Mutating a minibinder against a peptidase A2 domain

The target is a peptidase A2 domain-containing protein from Ignavibacteriota, possibly a single domain of it: MNEYPLDIFDNHLIVLIDGKRMLIDTGSHISLSDGSSLSILEENYTFPESFCGISLDQLSEFIGTKINILLGGDVLTKINFYVRWENKLIHFSKKPFNHNGICIPLHFYKNVPVVDLNVNQQNLRLFLDTGAKISYFGPDIVYNFEPLGSIKDFYPTIGNFETKIYHLPVIIDEKEFLVTCGILPEFLRNALQLVNIQGLLGNDIFKYFDLCYNFTTNLLILMKRNNSSIDL

The starting minibinder has 84 residues: EDFDEEDLDEAIVSFFKGFLDYLKNNPSGNFGGFSIDPDFDVDDFDYTFEGIAEFLKDNFGIDATSEDELRDRLADLFFAMFFI

Predicted starting complex, target first:
Amino acid sequence: MNEYPLDIFDNHLIVLIDGKRMLIDTGSHISLSDGSSLSILEENYTFPESFCGISLDQLSEFIGTKINILLGGDVLTKINFYVRWENKLIHFSKKPFNHNGICIPLHFYKNVPVVDLNVNQQNLRLFLDTGAKISYFGPDIVYNFEPLGSIKDFYPTIGNFETKIYHLPVIIDEKEFLVTCGILPEFLRNALQLVNIQGLLGNDIFKYFDLCYNFTTNLLILMKRNNSSIDL
Amino acid sequence: EDFDEEDLDEAIVSFFKGFLDYLKNNPSGNFGGFSIDPDFDVDDFDYTFEGIAEFLKDNFGIDATSEDELRDRLADLFFAMFFI
Repeated sequence: MNEYPLDIFDNHLIVLIDGKRMLIDTGSHISLSDGSSLSILEENYTFPESFCGISLDQLSEFIGTKINILLGGDVLTKINFYVRWENKLIHFSKKPFNHNGICIPLHFYKNVPVVDLNVNQQNLRLFLDTGAKISYFGPDIVYNFEPLGSIKDFYPTIGNFETKIYHLPVIIDEKEFLVTCGILPEFLRNALQLVNIQGLLGNDIFKYFDLCYNFTTNLLILMKRNNSSIDL
Repeated sequence: EDFDEEDLDEAIVSFFKGFLDYLKNNPSGNFGGFSIDPDFDVDDFDYTFEGIAEFLKDNFGIDATSEDELRDRLADLFFAMFFI
């Protein structure tokens, strides 16, 4: 059974495996390492140490903790994984998991998973992005909400930025859930429009659900926890 | 009156303009030391299929022979710029 502890650091999923710290990033189409190899599900991997000038040292600095491996869509789309957020566990499998929960179909664009969700009364196509600590939408999606504060975040090619944060309703299984979101920086929003994506669904969703990523069968399973804070 | 055959999707033009701005402001950045003249005005660029395709071919060795292929090549550059 390929189950590993998670260090959930600033909402990032960091797998502790063989003395290495591995970030799970469904929003990345590729994997990188600091020279570390990976052995998982009886397969051995090596990865490039940089991509377009970005390295794990820079990512570690932006996140605020050491990362040895970024595991992206080039590997993740070939496997399935189940994240138990409150238990701080991740389970990898070559076979899809058979859990009872809310099933959402997945689509993929260049190895990045896509979900269609109703966000603040609009149907949006979103990258399902475990590399994003919160969700991100355009300013037109949040216009009628009051900001709740600000946070700092980063994107590797943009660097550090600050965003106002909001709580927005998302409809899942005919019920309303409030997600925490920031505002997409303009260049990222324009770039997402190129690929017909209107936002990012980040890891804030884990406050309501454990998630099963059955990528080999194009399915996301959301398993609601009994102590979810909003149940509409 | 063949301007419709030369018009690109606005999403392609908007992305590529942002890409040129990025290259100008990050001369030692992600793309193998490629740099743009700091005096270059990105608004003066030829934002047609031919202009963008020639730039990609000449500076990155990237070929695109249709708007669909151009979009796919530009999407590759998007993923090279962002870990989402």

The binder initially presents helices 1 and 3 to a site that includes the target's helical Phe187, Ala191 and Leu194, along with His29, Phe51, Tyr109, Lys110 and Thr157. All structures and outcomes here are computed predictions, not measurements. Each round mutates the current lead, the best design so far.

Problem: Is the F19Q variant predicted to bind worse than the starting design?

Solution: Yes, worse. Both side chains at this helix 1 position only graze target Phe187, but binder Phe15 loses its packing on that ring. Phe19 may help by supporting its neighbours. The starting design stays.

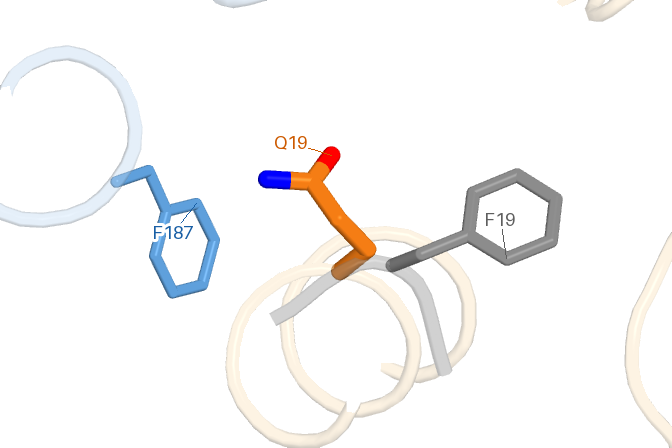
F19Q beside target Phe187, with the old side chain gray, the new one orange and the target blue. Throughout, dashed lines are the polar contacts of just the one model drawn; some don't hold up in repeat predictions, and the text doesn't count them.

Problem: If we introduce S14N/G18S, should we expect the binder to improve?

Solution: Yes, improvement is expected. In helix 1, Gly18 hardly reaches target Phe187, whereas Ser18 rests against it and hydrogen-bonds to target Asn190. Asn14 brushes target Asn190 and Gln193, where Ser14 had no steady partner. The small hydroxyl plausibly suits this polar rim, though neither mutation is tested alone. Both carry forward.

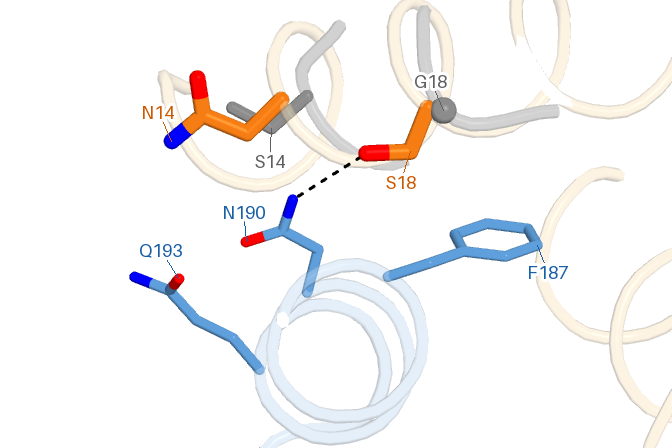
S14N/G18S with target Phe187, Asn190 and Gln193.

Problem: How does A11S/S18L/Y22L compare with the current lead?

Solution: It probably underperforms, and is dropped. Leu18 still meets target Phe187 and Asn190 but cannot make serine's hydrogen bond. Also in helix 1, Ser11 loosens alanine's contact with target Gln193, and Leu22 loosens tyrosine's with target Phe187. Any of these losses could contribute.

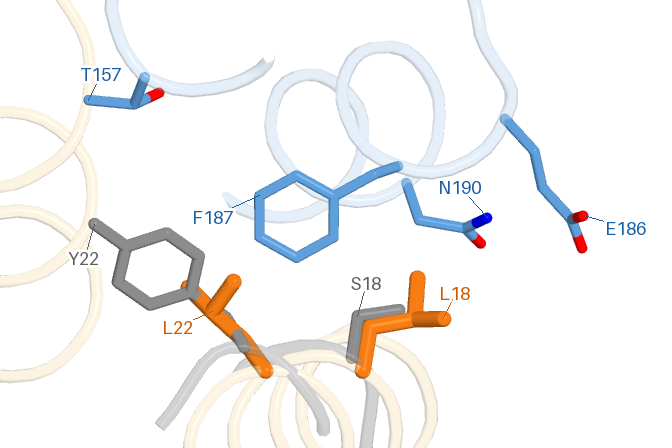
S18L/Y22L with target Thr157, Glu186, Phe187 and Asn190.

Problem: Is N14L deleterious to predicted binding?

Solution: Yes, it is deleterious in the model. Leu14 settles against target Asn190, which Asn14 only brushes, so the contacts do not explain the decline. An amide may suit these polar surroundings better. Asn14 stays.

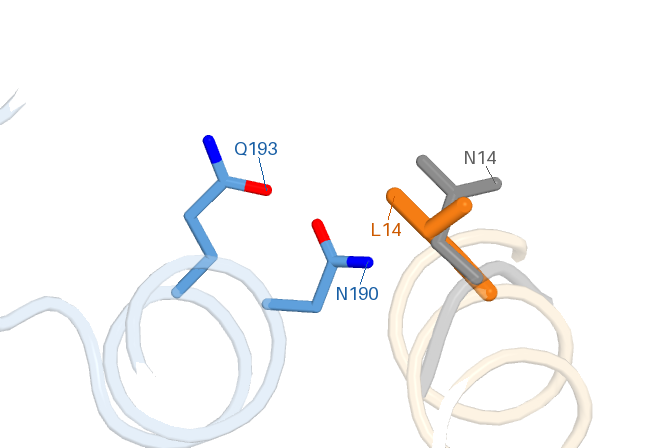
N14L with target Asn190 and Gln193.

Problem: Is L74G/A75E expected to improve, impair or maintain binding?

Solution: It is predicted to impair binding severely, and is set aside. In helix 3, Glu75 replaces alanine's packing on target Tyr109 with a hydrogen bond and reaches target Val195. Position 74 only skims target Leu194 either way, but binder Arg71 loses its packing there. Glycine may destabilize the helix, although glutamate could share the blame.

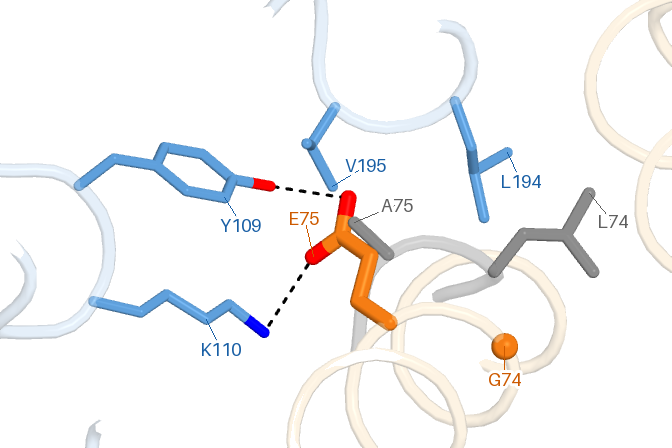
L74G/A75E with target Tyr109, Lys110, Leu194 and Val195.

Problem: Is F19Y/F78K/F82L predicted to bind worse than the current lead?

Solution: Yes, worse, so the lead stands. Phe82 in helix 3 nestles among target Tyr155, Thr157, Ile158, Phe187 and Leu188, while Leu82 makes only glancing contacts. Lys78 keeps phenylalanine's contact with target Ala191 but brings charge to a nonpolar spot. Either change could outweigh Tyr19's closer fit against target Phe187.

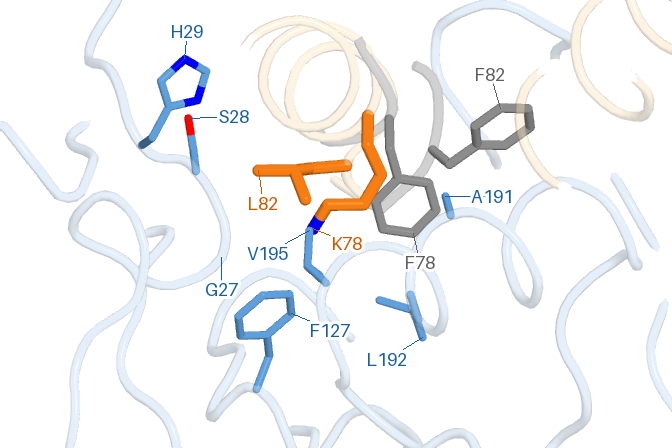
F78K/F82L near target His29, Phe127 and Ala191, with the old binder laid onto the new pose.

Problem: If we introduce N14Y/L74W/A80Y, should we expect improvement?

Solution: No, expect a steep decline. Binder Asn14, Leu74 and Ala80 touch the target lightly, near its Asn190, Leu194 and Phe51 respectively. Large aromatics may not fit there, but the variant cannot be placed reliably, so its contacts are unknown. The lead is unchanged.

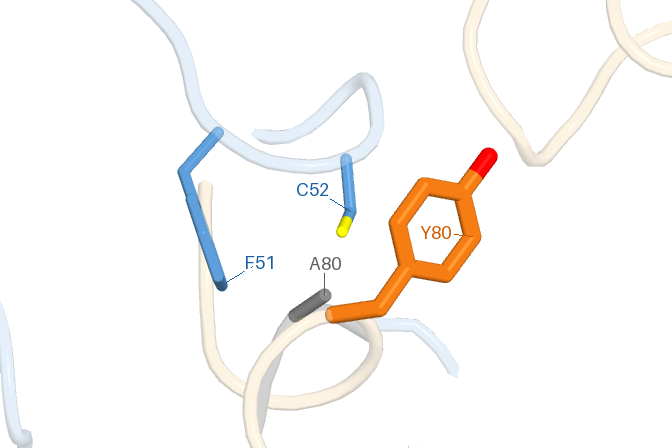
A80Y near target Phe51 and Cys52, with the variant laid onto the earlier design's pose.

Problem: How does F82I fare against the current lead?

Solution: It probably underperforms. Ile82 keeps contact with target Tyr155 and Leu188 but gives up Thr157, Ile158 and Phe187. This single mutation suggests that the pocket needs a broad ring to span it, which a shorter, branched side chain cannot do. Phe82 stays.

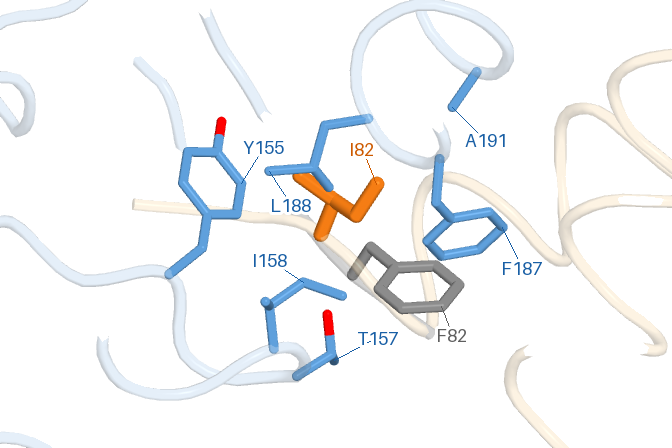
F82I with target Tyr155, Thr157, Ile158, Phe187 and Leu188.

Problem: Is I84E deleterious to predicted binding?

Solution: No, it comes out about neutral. The binder's last residue leaves target Leu59 and Pro156 for Gly131, Ala132 and Tyr155, making backbone-mediated hydrogen bonds with target Asp25 and Ala132. Its negative charge also approaches target Asp129 and Asp153, and repulsion may cancel the gains. Ile84 is retained.

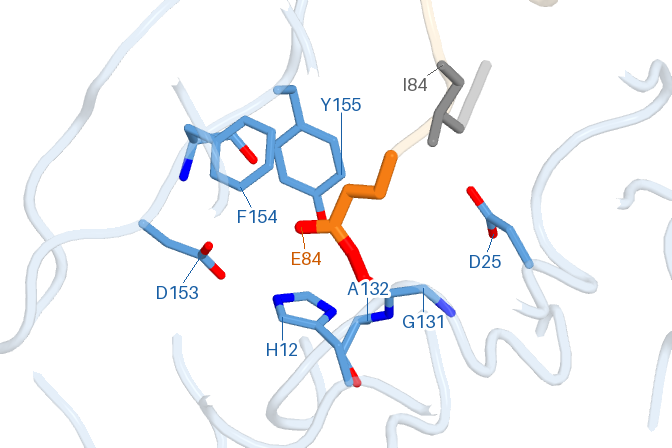
I84E with target Asp25, Gly131, Ala132, Asp153 and Tyr155.

Problem: Is F83M expected to improve, impair or maintain binding?

Solution: It is expected to improve binding. In the binder's tail, Phe83 lies against target Gly27, Ser28, Tyr155 and Leu200. Met83 instead reaches target Val112 and Phe127 and forms a backbone hydrogen bond with His29. Binder Phe78 gains packing on target Phe187 and Leu188, though binder Phe79 and Met81 lose contacts. A flexible hydrophobic chain may let this end seat better. Met83 carries forward.

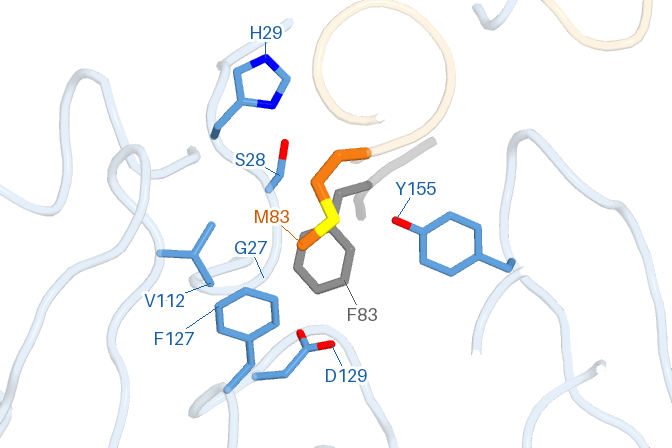
F83M with target Gly27, Ser28, His29, Val112, Phe127 and Tyr155.

Problem: Is F15I predicted to bind worse than the current lead?

Solution: Yes, far worse. In helix 1, Ile15 preserves contact with target Asn190, Ala191 and Leu194 but misses Phe187. Binder Phe78 also loses target Phe187 and Leu188, and binder Asn14 loses a backbone hydrogen bond to target Asn190. Phe15 appears to organize an aromatic cluster, and it stays.

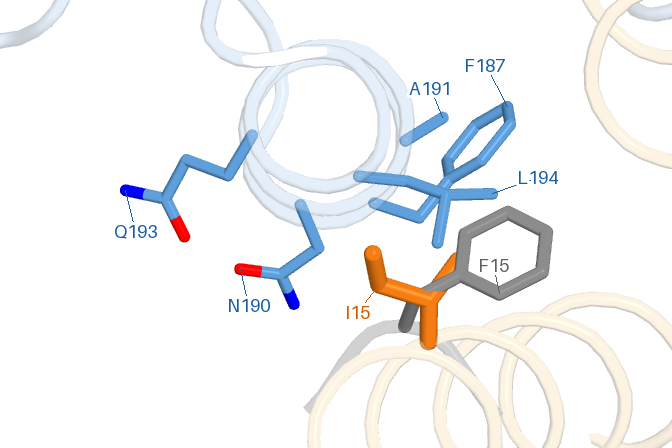
F15I with target Phe187, Asn190, Ala191 and Leu194.

Problem: If we introduce F79L, should we expect the binder to improve?

Solution: No, expect a large decline. Leu79 in helix 3 keeps phenylalanine's partners, target His29, Tyr109 and Lys110, so these alone do not explain it. Elsewhere, backbone hydrogen bonds from binder Asn14 to target Asn190 and binder Phe82 to target Thr157 disappear. The ring may help seat the wider interface. Phe79 is kept.

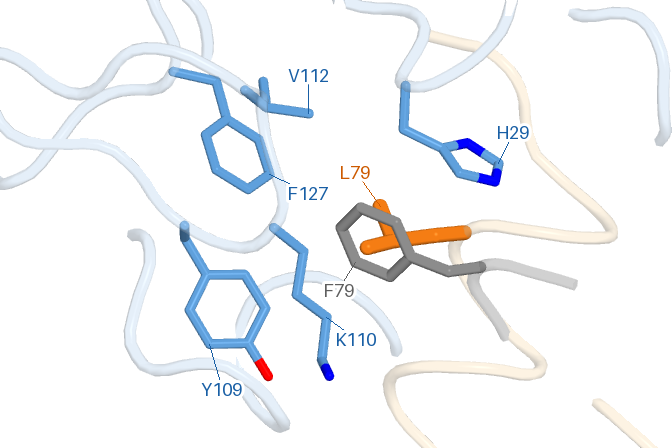
F79L with target His29, Tyr109 and Lys110.

Problem: How does F15Y/M81L/F82S compare with the current lead?

Solution: It probably underperforms by a wide margin, and is discarded. Tyr15 keeps phenylalanine's contacts, and Leu81, like methionine, touches the target only lightly. Ser82 hydrogen-bonds to target Tyr155 but abandons Thr157, Ile158 and Phe187, and the binder shifts. An underfilled pocket would fit the earlier results at position 82, though serine's share is not isolated.

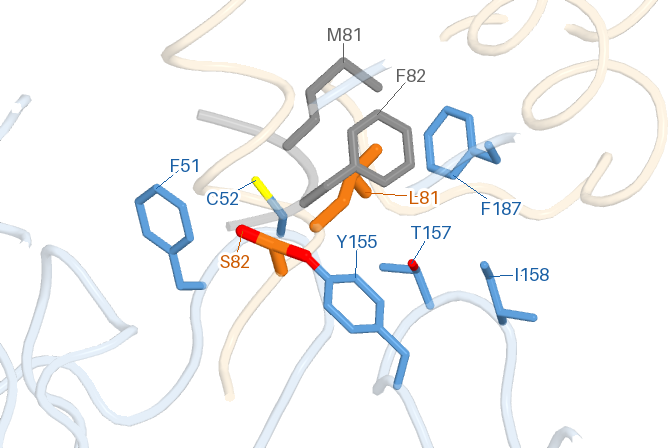
M81L/F82S with target Tyr155, Thr157, Ile158 and Phe187.

Problem: Is A11I/Y22L/A80D deleterious to predicted binding?

Solution: No, it is predicted to be advantageous. Ile11 extends alanine's contact with target Gln193 to the hydrophobic Leu194. Leu22 holds tyrosine's place against target Ile158 and Phe187, while Asp80, like alanine, just grazes target Phe51 and Cys52. Binder Arg71 gains a hydrogen bond to target Asn196. The added packing may help, but no single mutation can be credited, and Y22L also appeared in a losing combination. All three carry forward.

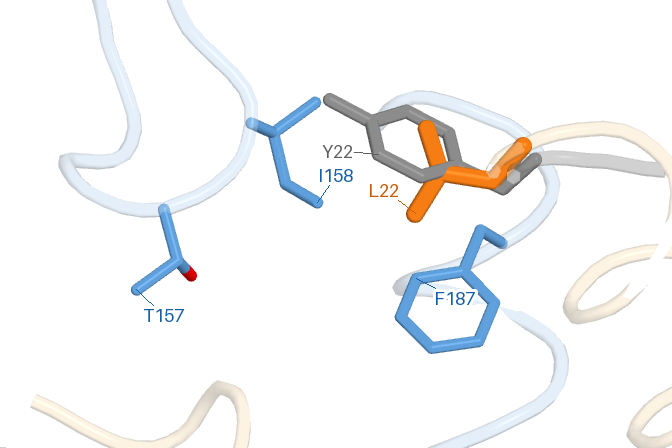
Y22L with target Thr157, Ile158 and Phe187.

Problem: Is F79I expected to improve, impair or maintain binding?

Solution: It is expected to impair binding. Ile79 still meets target His29, Tyr109 and Lys110, so no lost partner accounts for this. Since leucine also falls short, a flat aromatic face probably fits this surface better than a branched aliphatic chain. Phe79 stays.

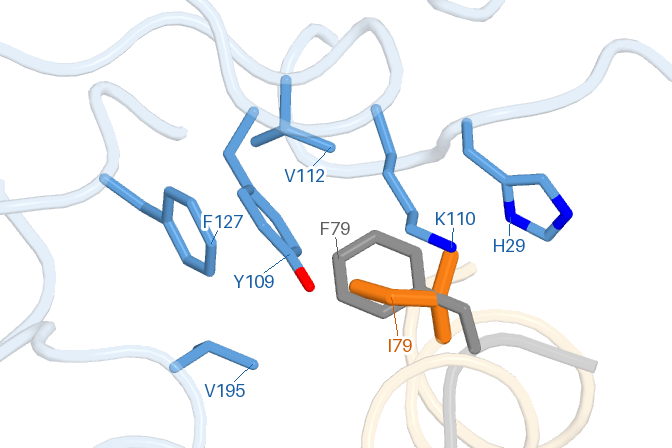
F79I with target His29, Tyr109 and Lys110.

The best design carries A11I/S14N/G18S/Y22L/A80D/F83M, has a confidently modelled interface and is predicted to be far better than the start: EDFDEEDLDEIIVNFFKSFLDLLKNNPSGNFGGFSIDPDFDVDDFDYTFEGIAEFLKDNFGIDATSEDELRDRLADLFFDMFMI

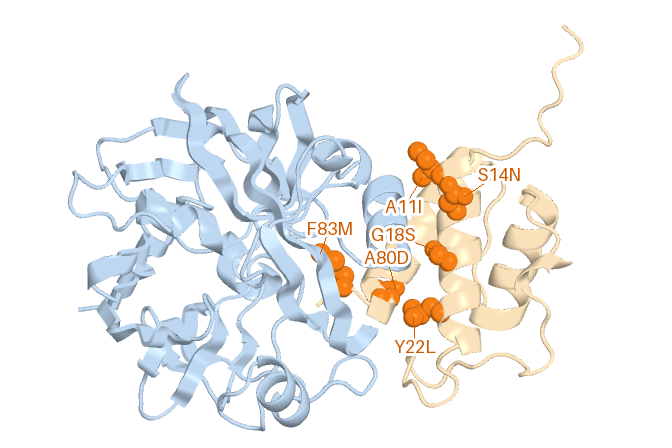
The final complex, with the target pale blue, the binder pale orange and the mutated side chains as orange spheres.

The predictions favor phenylalanine at binder positions 15, 79 and 82, each supported by single mutations. Binder Phe15 and Phe82 join Phe19, Leu22 and Phe78 around target Phe187, while binder Phe79 covers target His29, Tyr109 and Lys110. At position 83, flexible methionine is preferred to phenylalanine and reaches target Val112 and Phe127.

Along helix 1, they favor polar Asn14 and Ser18 beside target Asn190 and hydrophobic Ile11 beside target Leu194, although these gains come from combined mutations. They argue against shrinking the anchoring rings or putting leucine at 14 or glutamine at 19. Less certainly, they also disfavor glycine within helix 3, charge at 78 and bulky aromatics at lightly touching positions.